Tuning a nanobody against a KTSC domain

A tryptophan sits on a helix of our target, a KTSC domain-containing protein from Pseudomonadota, in a neighbourhood crowded with charged side chains. The binder is a 124-residue nanobody, whose variable loops are CDR1, CDR2 and CDR3. Every structure here, and every gain, loss or tie, is a computational estimate rather than a measurement.

Target: MEMKLVNAGKLRAIGYDAGGRILRVEFDDRRLVEYAGVPSETWRRLSTAGSMWSFFRDNIEDEYAARRVK

Starting nanobody: QVQLVESGGGLVQPGGSLRLSCAASGFTDDDYIMAWFRQAPGKEREGVSWLSVSGGRTTYVDSVKDRFTISRHNANNTVYLQMNMLKPEDTAIYYCAARDRGGGINLEEFYAYWGQGTQVTVSS

This is the structural model for those sequences.
Amino acid sequence: MEMKLVNAGKLRAIGYDAGGRILRVEFDDRRLVEYAGVPSETWRRLSTAGSMWSFFRDNIEDEYAARRVK
Amino acid sequence: QVQLVESGGGLVQPGGSLRLSCAASGFTDDDYIMAWFRQAPGKEREGVSWLSVSGGRTTYVDSVKDRFTISRHNANNTVYLQMNMLKPEDTAIYYCAARDRGGGINLEEFYAYWGQGTQVTVSS
Repeated sequence: MEMKLVNAGKLRAIGYDAGGRILRVEFDDRRLVEYAGVPSETWRRLSTAGSMWSFFRDNIEDEYAARRVK
Repeated sequence: QVQLVESGGGLVQPGGSLRLSCAASGFTDDDYIMAWFRQAPGKEREGVSWLSVSGGRTTYVDSVKDRFTISRHNANNTVYLQMNMLKPEDTAIYYCAARDRGGGINLEEFYAYWGQGTQVTVSS
């Protein structure tokens, strides 16, 4: 999936796979984490948020199953 | 340096209550997650409850939902776990843990800081 560099709080880059409903996040320490079952509307809200870091903390981090990719 | 110190464990009869405390020091801001994990004899350690310090959001595993309450006192930077209607299966060493934001809140590998644990025993 294509990753977009955002540098917002601890978010370095974000990407979304609509077919798989997978959000991938690269954190500022270069960890890669994937969140499963993320609706495309949630991706849209994240990618257009005024504070992506705050949106991630409040709406994603504890709502979707996470796995560390790297 | 971050330190976590648990207290409040003990022996209690089924149906009883206990309140665990976790005193946190050394954090530079409120942008972190505090959690309680537990390890029963012969079992893997499991998450019990989580609290976002800055946002106050709380989460629980199903097995303790409506019986346990996680809370925080800002003035003394202490996180509590109120445990009501205790059952023998709640017997475990309870650990306080913490991590910075970013990652998954329920996976041990994301928690960088751990207390030494406090024993809770529920026995008739």

Residues are numbered sequentially along each chain, with no antibody numbering scheme. Each candidate adds one mutation to the current lead, the best design so far, and is compared with it. We begin with the starting nanobody, which has no reliable modelled position on the target.

The first candidate is G102->V, which puts a branched side chain in CDR3, where the glycine has no dependable contacts. Is predicted binding increased, decreased or unchanged?

Result: Decreased. The nanobody still cannot be placed with confidence, so no contact explains the drop.

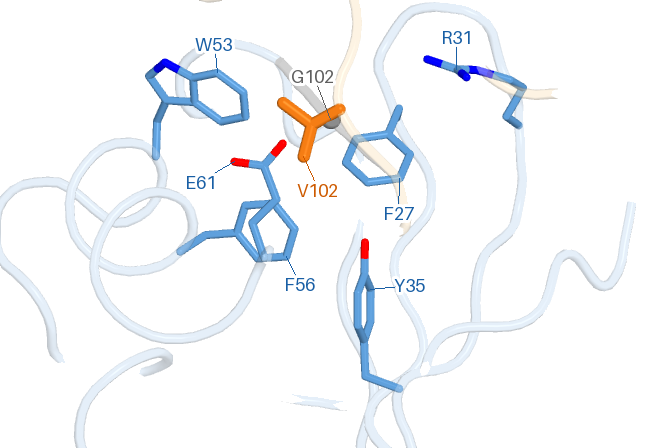
G102->V near target R31, W53 and E61, with the old side chain gray, the new one orange and target residues blue. The close-ups each come from a single predicted structure, whose polar contacts are dashed; the text counts only contacts that most of the models share.

G104->V makes the same swap at another CDR3 glycine with no known partner. Does it improve the modelled fit?

Result: No, predicted binding worsens. The placement stays uncertain, though valine may restrict a loop that needs to bend.

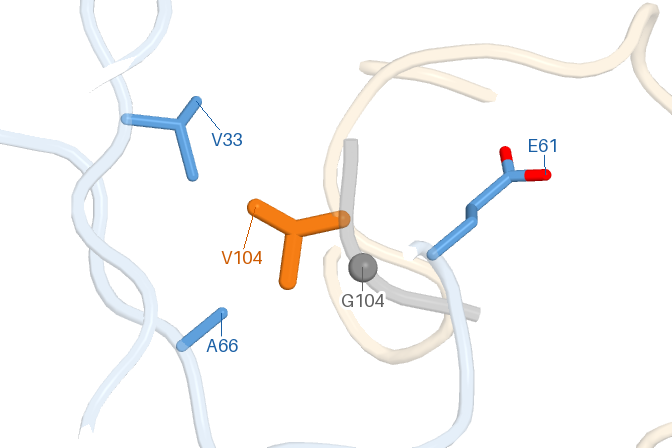
G104->V near target V33, E61 and A66.

E109->Y trades a CDR3 glutamate, also without established contacts, for an aromatic ring. What is the computed verdict?

Result: Detrimental. No trustworthy complex emerges to show whether the lost charge or the added bulk is responsible.

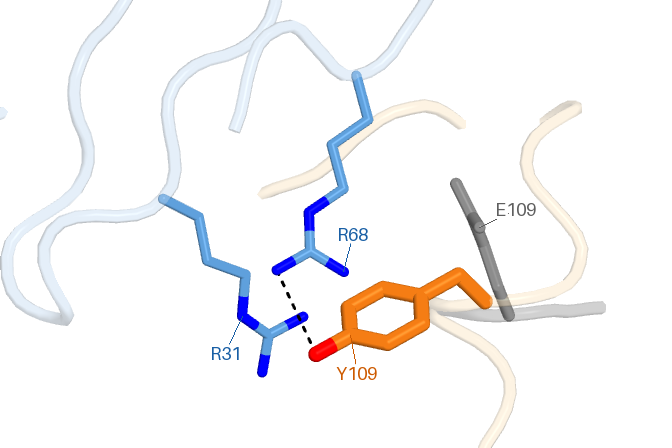
E109->Y near target R31 and R68.

G103->D adds a negative charge at the middle glycine of CDR3's run of three, whose contacts are likewise unknown. Is it a predicted improvement or a regression?

Result: A regression. The binding position remains unresolved, and so does the cause.

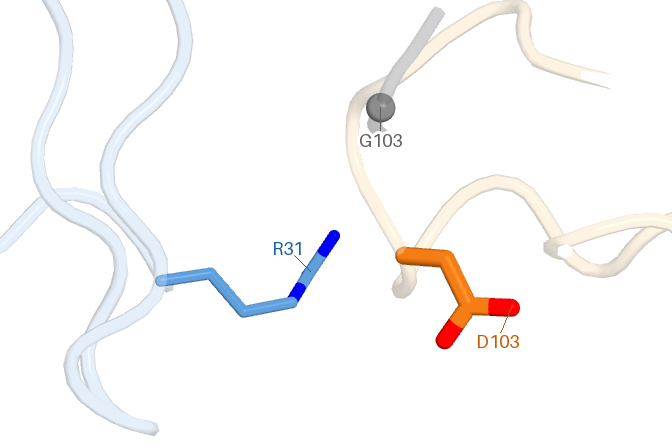
G103->D near target R31, with the old binder overlaid on the new pose.

G102->R offers a long, positive side chain in place of the still unplaced glycine. Is the nanobody expected to become less sticky?

Result: Yes, less sticky, again without a dependable structure to interpret. The starting design remains the current lead.

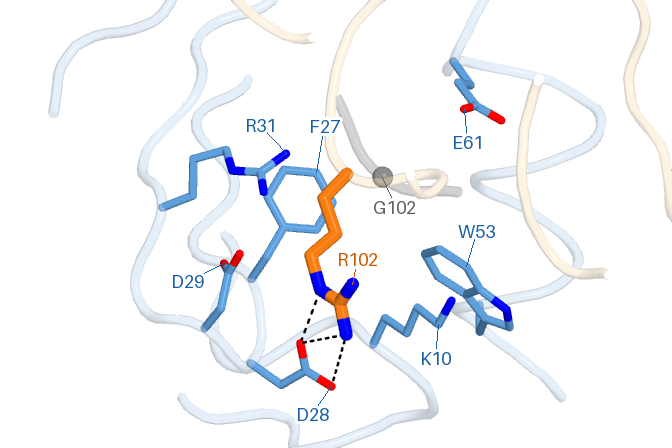
G102->R near target K10, D28, D29, R31 and E61.

F110->E replaces a CDR3 phenylalanine, which has no assignable contacts, with an acid. Does predicted binding rise, fall or hold?

Result: It rises greatly. The nanobody now has a credible position, with E110 forming salt bridges to target R31 and R68. These two strand arginines make a positive patch that suits a carboxylate, and pairing with both probably anchors CDR3. This becomes the current lead.

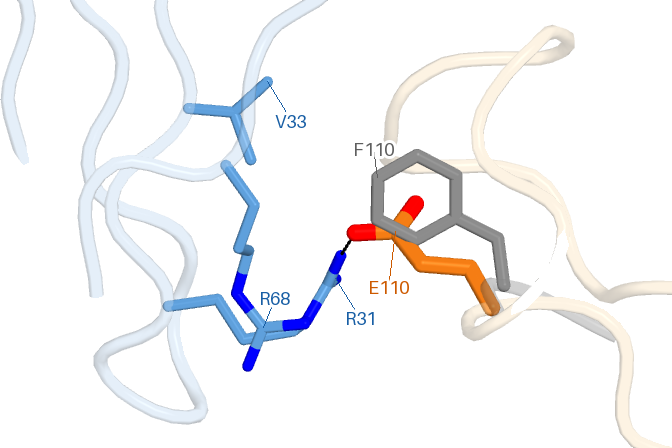
F110->E with target R31, V33 and R68.

S52->T adds a methyl group to a CDR2 serine that hydrogen bonds to target D62. Does the modelled interface fit better?

Result: Yes, predicted binding improves. T52 only grazes target D62, while binder I33 in CDR1 comes to rest against target E61. Losing a hydrogen bond hardly explains a gain, but the branched threonine may help seat the neighbouring loops. The mutation joins the current lead.

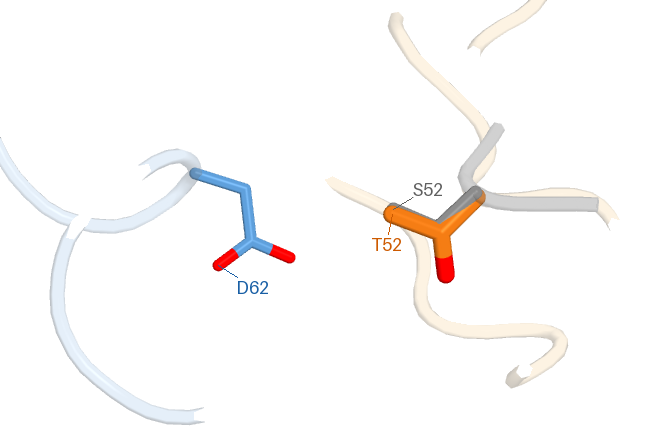
S52->T with target D62.

G103->I puts a bulky hydrophobic group on a CDR3 glycine whose backbone now hydrogen bonds to target Y35 and E61. How does the prediction judge it?

Result: Strongly detrimental. The complex loses its well-defined arrangement. A backbone lying this close to the target probably leaves little room for a side chain, which would also fit the earlier aspartate result.

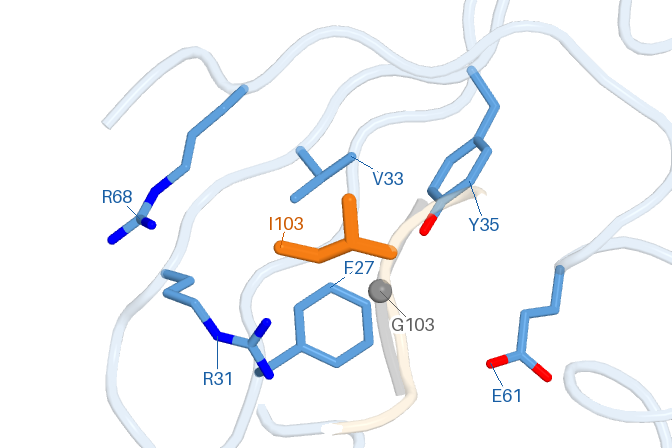
G103->I near target R31, V33, Y35 and E61.

G55->R introduces a positive charge at a CDR2 glycine that has no lasting contact with the target. In modelled binding, is this a step forward or back?

Result: A step forward. R55 forms salt bridges with target D62 and E63, lies against target D58 and hydrogen bonds to its backbone. Binder T52 gains a hydrogen bond to target D62. In exchange, binder R57 goes from a salt bridge with that aspartate to simple packing, and binder T59 loses a hydrogen bond to its backbone. Arginine's reach and charge seem well matched to this acidic cluster. The current lead now carries F110->E + S52->T + G55->R.

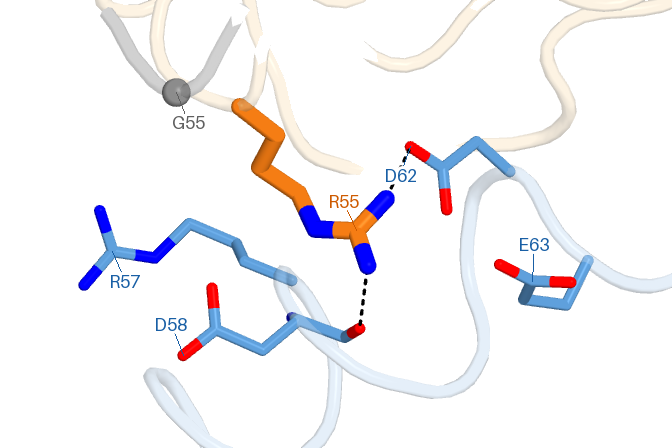
G55->R with target D58, D62 and E63.

I33->Y enlarges the CDR1 residue that rests against target E61. Does the model make the nanobody less sticky?

Result: Yes, far less sticky. The nanobody no longer settles into a reliable position. The ring may be too large for the space beside target E61, which CDR3 also touches.

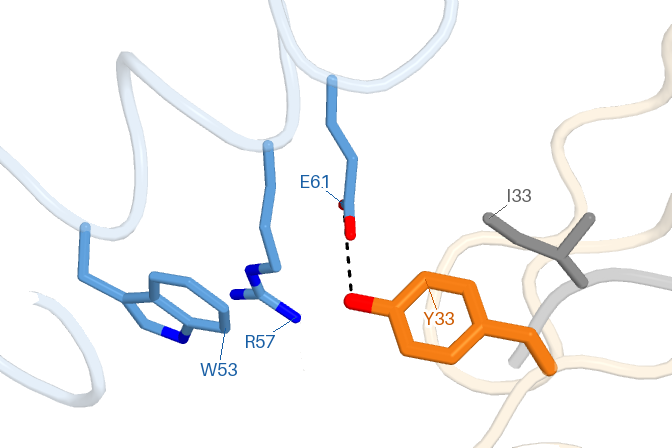
I33->Y near target W53, R57 and E61.

D31->E lengthens a CDR1 acid that forms a salt bridge with target R57, on the helix. Is computed binding higher, lower or unchanged?

Result: Essentially unchanged. E31 keeps the salt bridge, though binder I33 loses contact with target E61. The flexible arginine can apparently meet either acid, and the current lead keeps D31.

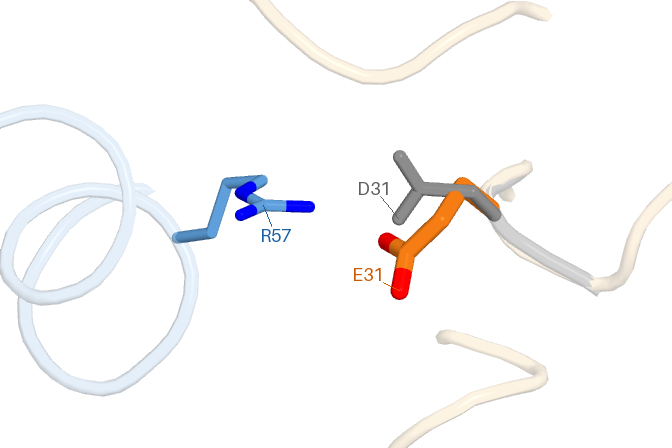
D31->E with target R57.

I105->R places a positive charge in CDR3, where isoleucine packs against target E61 and D62. Does predicted complementarity improve?

Result: No, binding is predicted to worsen. R105 touches target D62 and hydrogen bonds to its backbone, but forms no salt bridge and gives up the contact with target E61. Nearby acids do not guarantee an arginine a partner, and compact packing seems more useful here.

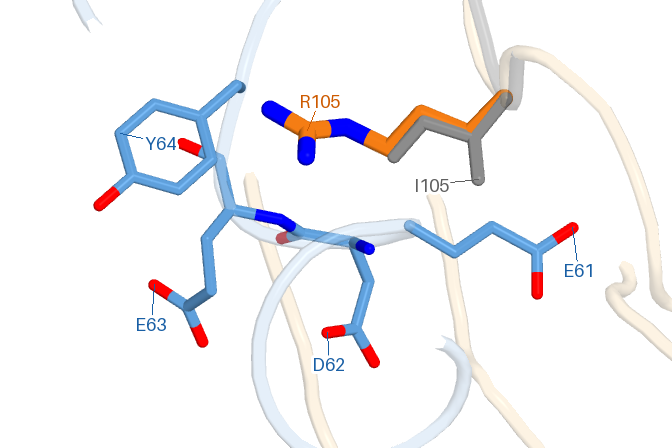
I105->R with target E61, D62, E63 and Y64.

L107->D swaps in an acid for a CDR3 leucine that lies against target A66 and R67. What is the model's verdict?

Result: Detrimental. D107 merely brushes target R68, with no salt bridge. Binder R55 adds packing against target D62, but binder I33 leaves target E61. The leucine probably covers nonpolar surface on this strand that a short, charged side chain cannot.

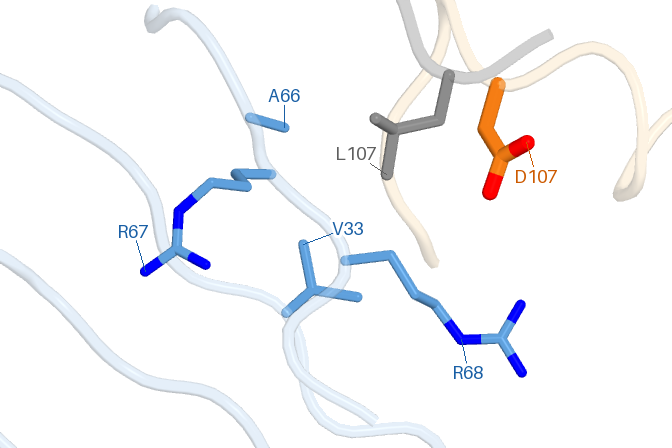
L107->D with target A66, R67 and R68.

G102->R returns, now on a lead in which the glycine's backbone hydrogen bonds to target R31 and E61. Is it a computed improvement or a regression?

Result: A large regression. The nanobody shifts, and R102 finds no stable partner. Binder D31 loses its salt bridge to target R57, and binder I33 its contact with target E61. CDR2 gains contacts with target D58 and D62, and binder R99 moves away from the like-charged target R31, but these changes do not compensate. The arginine probably cannot fit where glycine sits.

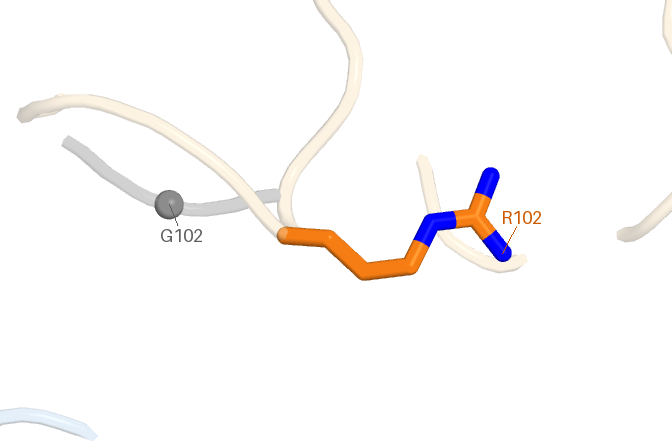
G102->R, with the old binder overlaid on the new pose and no target residue near enough to draw.

G104->P rigidifies CDR3 at a glycine that only skims target Y35 and A66. Is the nanobody predicted to lose stickiness?

Result: Yes, a great deal. P104 packs against target V33, but binder G103 loses its hydrogen bond to target Y35, binder L107 leaves target A66, and binder I33 leaves target E61. Together with the valine result, this suggests that the loop needs glycine's backbone freedom here.

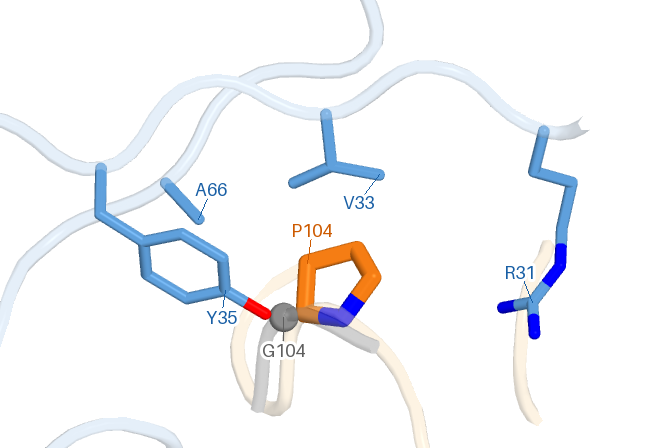
G104->P with target R31, V33, Y35 and A66.

E110->R reverses the charge of the CDR3 residue that bridges target R31 and R68. Does expected binding go up, go down or stay level?

Result: It goes down sharply. Both salt bridges vanish, and R110 presses against target R31, positive beside positive. Binder R99 moves from target R31 to pair with target E61, and binder D100 pairs with target K10, while binder I33 loses its packing. That these new pairs cannot rescue the design suggests how much the acid at 110 contributes.

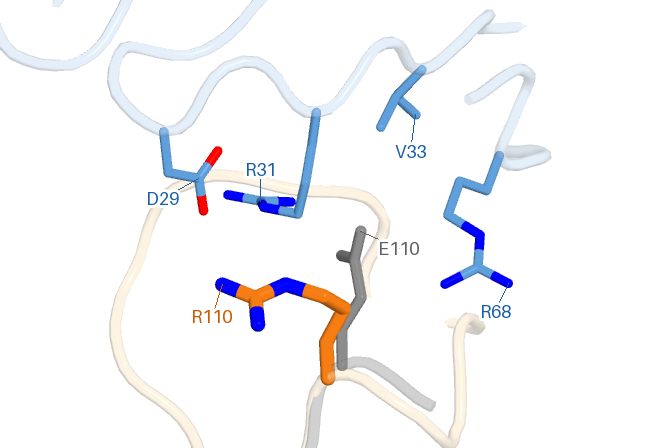
E110->R with target D29, R31, V33 and R68.

D100->S removes a charge from CDR3, where the aspartate has only glancing contact with target K10 and E61. Is the modelled fit any better?

Result: No, predicted binding is about the same. S100 hydrogen bonds to target K10, perhaps making up for whatever attraction the acid supplied. The current lead keeps D100.

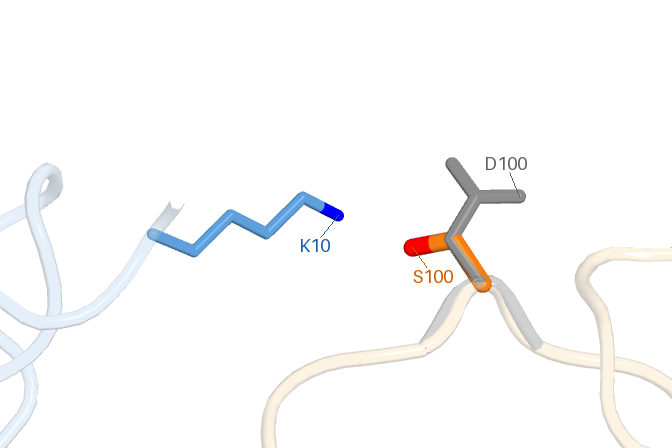
D100->S with target K10.

G102->N tries a modest polar side chain on the glycine whose backbone bonds to target R31 and E61. What verdict does the computation give?

Result: Strongly detrimental. N102 keeps both backbone bonds, but neighbouring binder R101 loses its packing against target W53 and its backbone hydrogen bond to target K10. Binder I33 also leaves target E61. Since valine and arginine fared poorly too, a side chain here probably crowds or reshapes the loop.

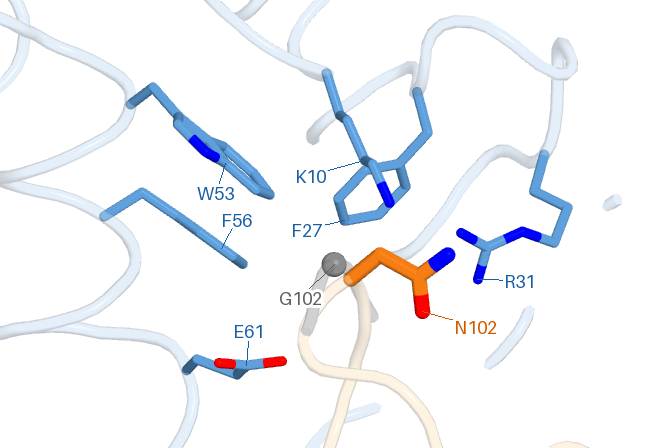
G102->N with target K10, R31, W53 and E61.

T52->A trims the CDR2 threonine that hydrogen bonds to target D62. Is predicted binding ahead of the current lead or behind it?

Result: Behind it. A52 makes only faint contact with target D62, and binder I33 loses its packing, although binder R57 regains a salt bridge to that aspartate. Threonine outperforms both serine and alanine, so its branched shape may matter alongside its hydroxyl.

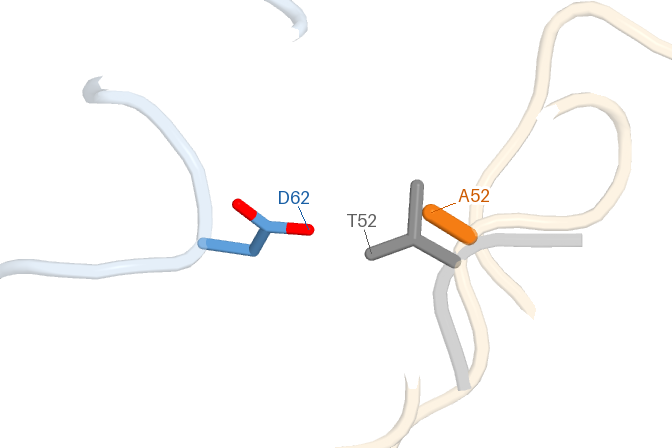
T52->A with target D62.

The best design overall is F110->E + S52->T + G55->R. It is predicted to bind far better than the starting nanobody, with a confidently modelled interface.

Final nanobody: QVQLVESGGGLVQPGGSLRLSCAASGFTDDDYIMAWFRQAPGKEREGVSWLTVSRGRTTYVDSVKDRFTISRHNANNTVYLQMNMLKPEDTAIYYCAARDRGGGINLEEEYAYWGQGTQVTVSS

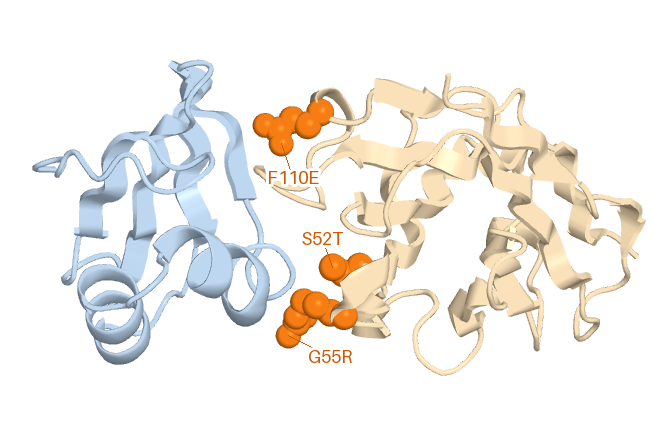
The whole final complex, with the target pale blue, the binder pale orange and side chains that differ from the start as orange spheres.

For this target, the predictions favor matching two oppositely charged patches. Glutamate at binder 110 pairs with target R31 and R68, while arginine at binder 55 reaches target D58, D62 and E63, supported by binder R57 and a threonine at 52. Either acid serves at binder 31, opposite target R57, and binder 100 accepts aspartate or serine.

Between the patches, the models favor a CDR3 that lies close to the target. Binder R101, never itself mutated, packs against target W53 and forms a salt bridge with target E61. Glycines at 102 and 103 bond through their backbones, and the one at 104 appears to let the loop bend. Aliphatic side chains at binder 33, 105 and 107 supply the packing. The changes predicted to do harm, and so the ones to avoid, are side chains on those three glycines, a large ring at 33, alanine at 52, a positive charge at 110, and charged replacements at 105 or 107 that give up packing without gaining a salt bridge.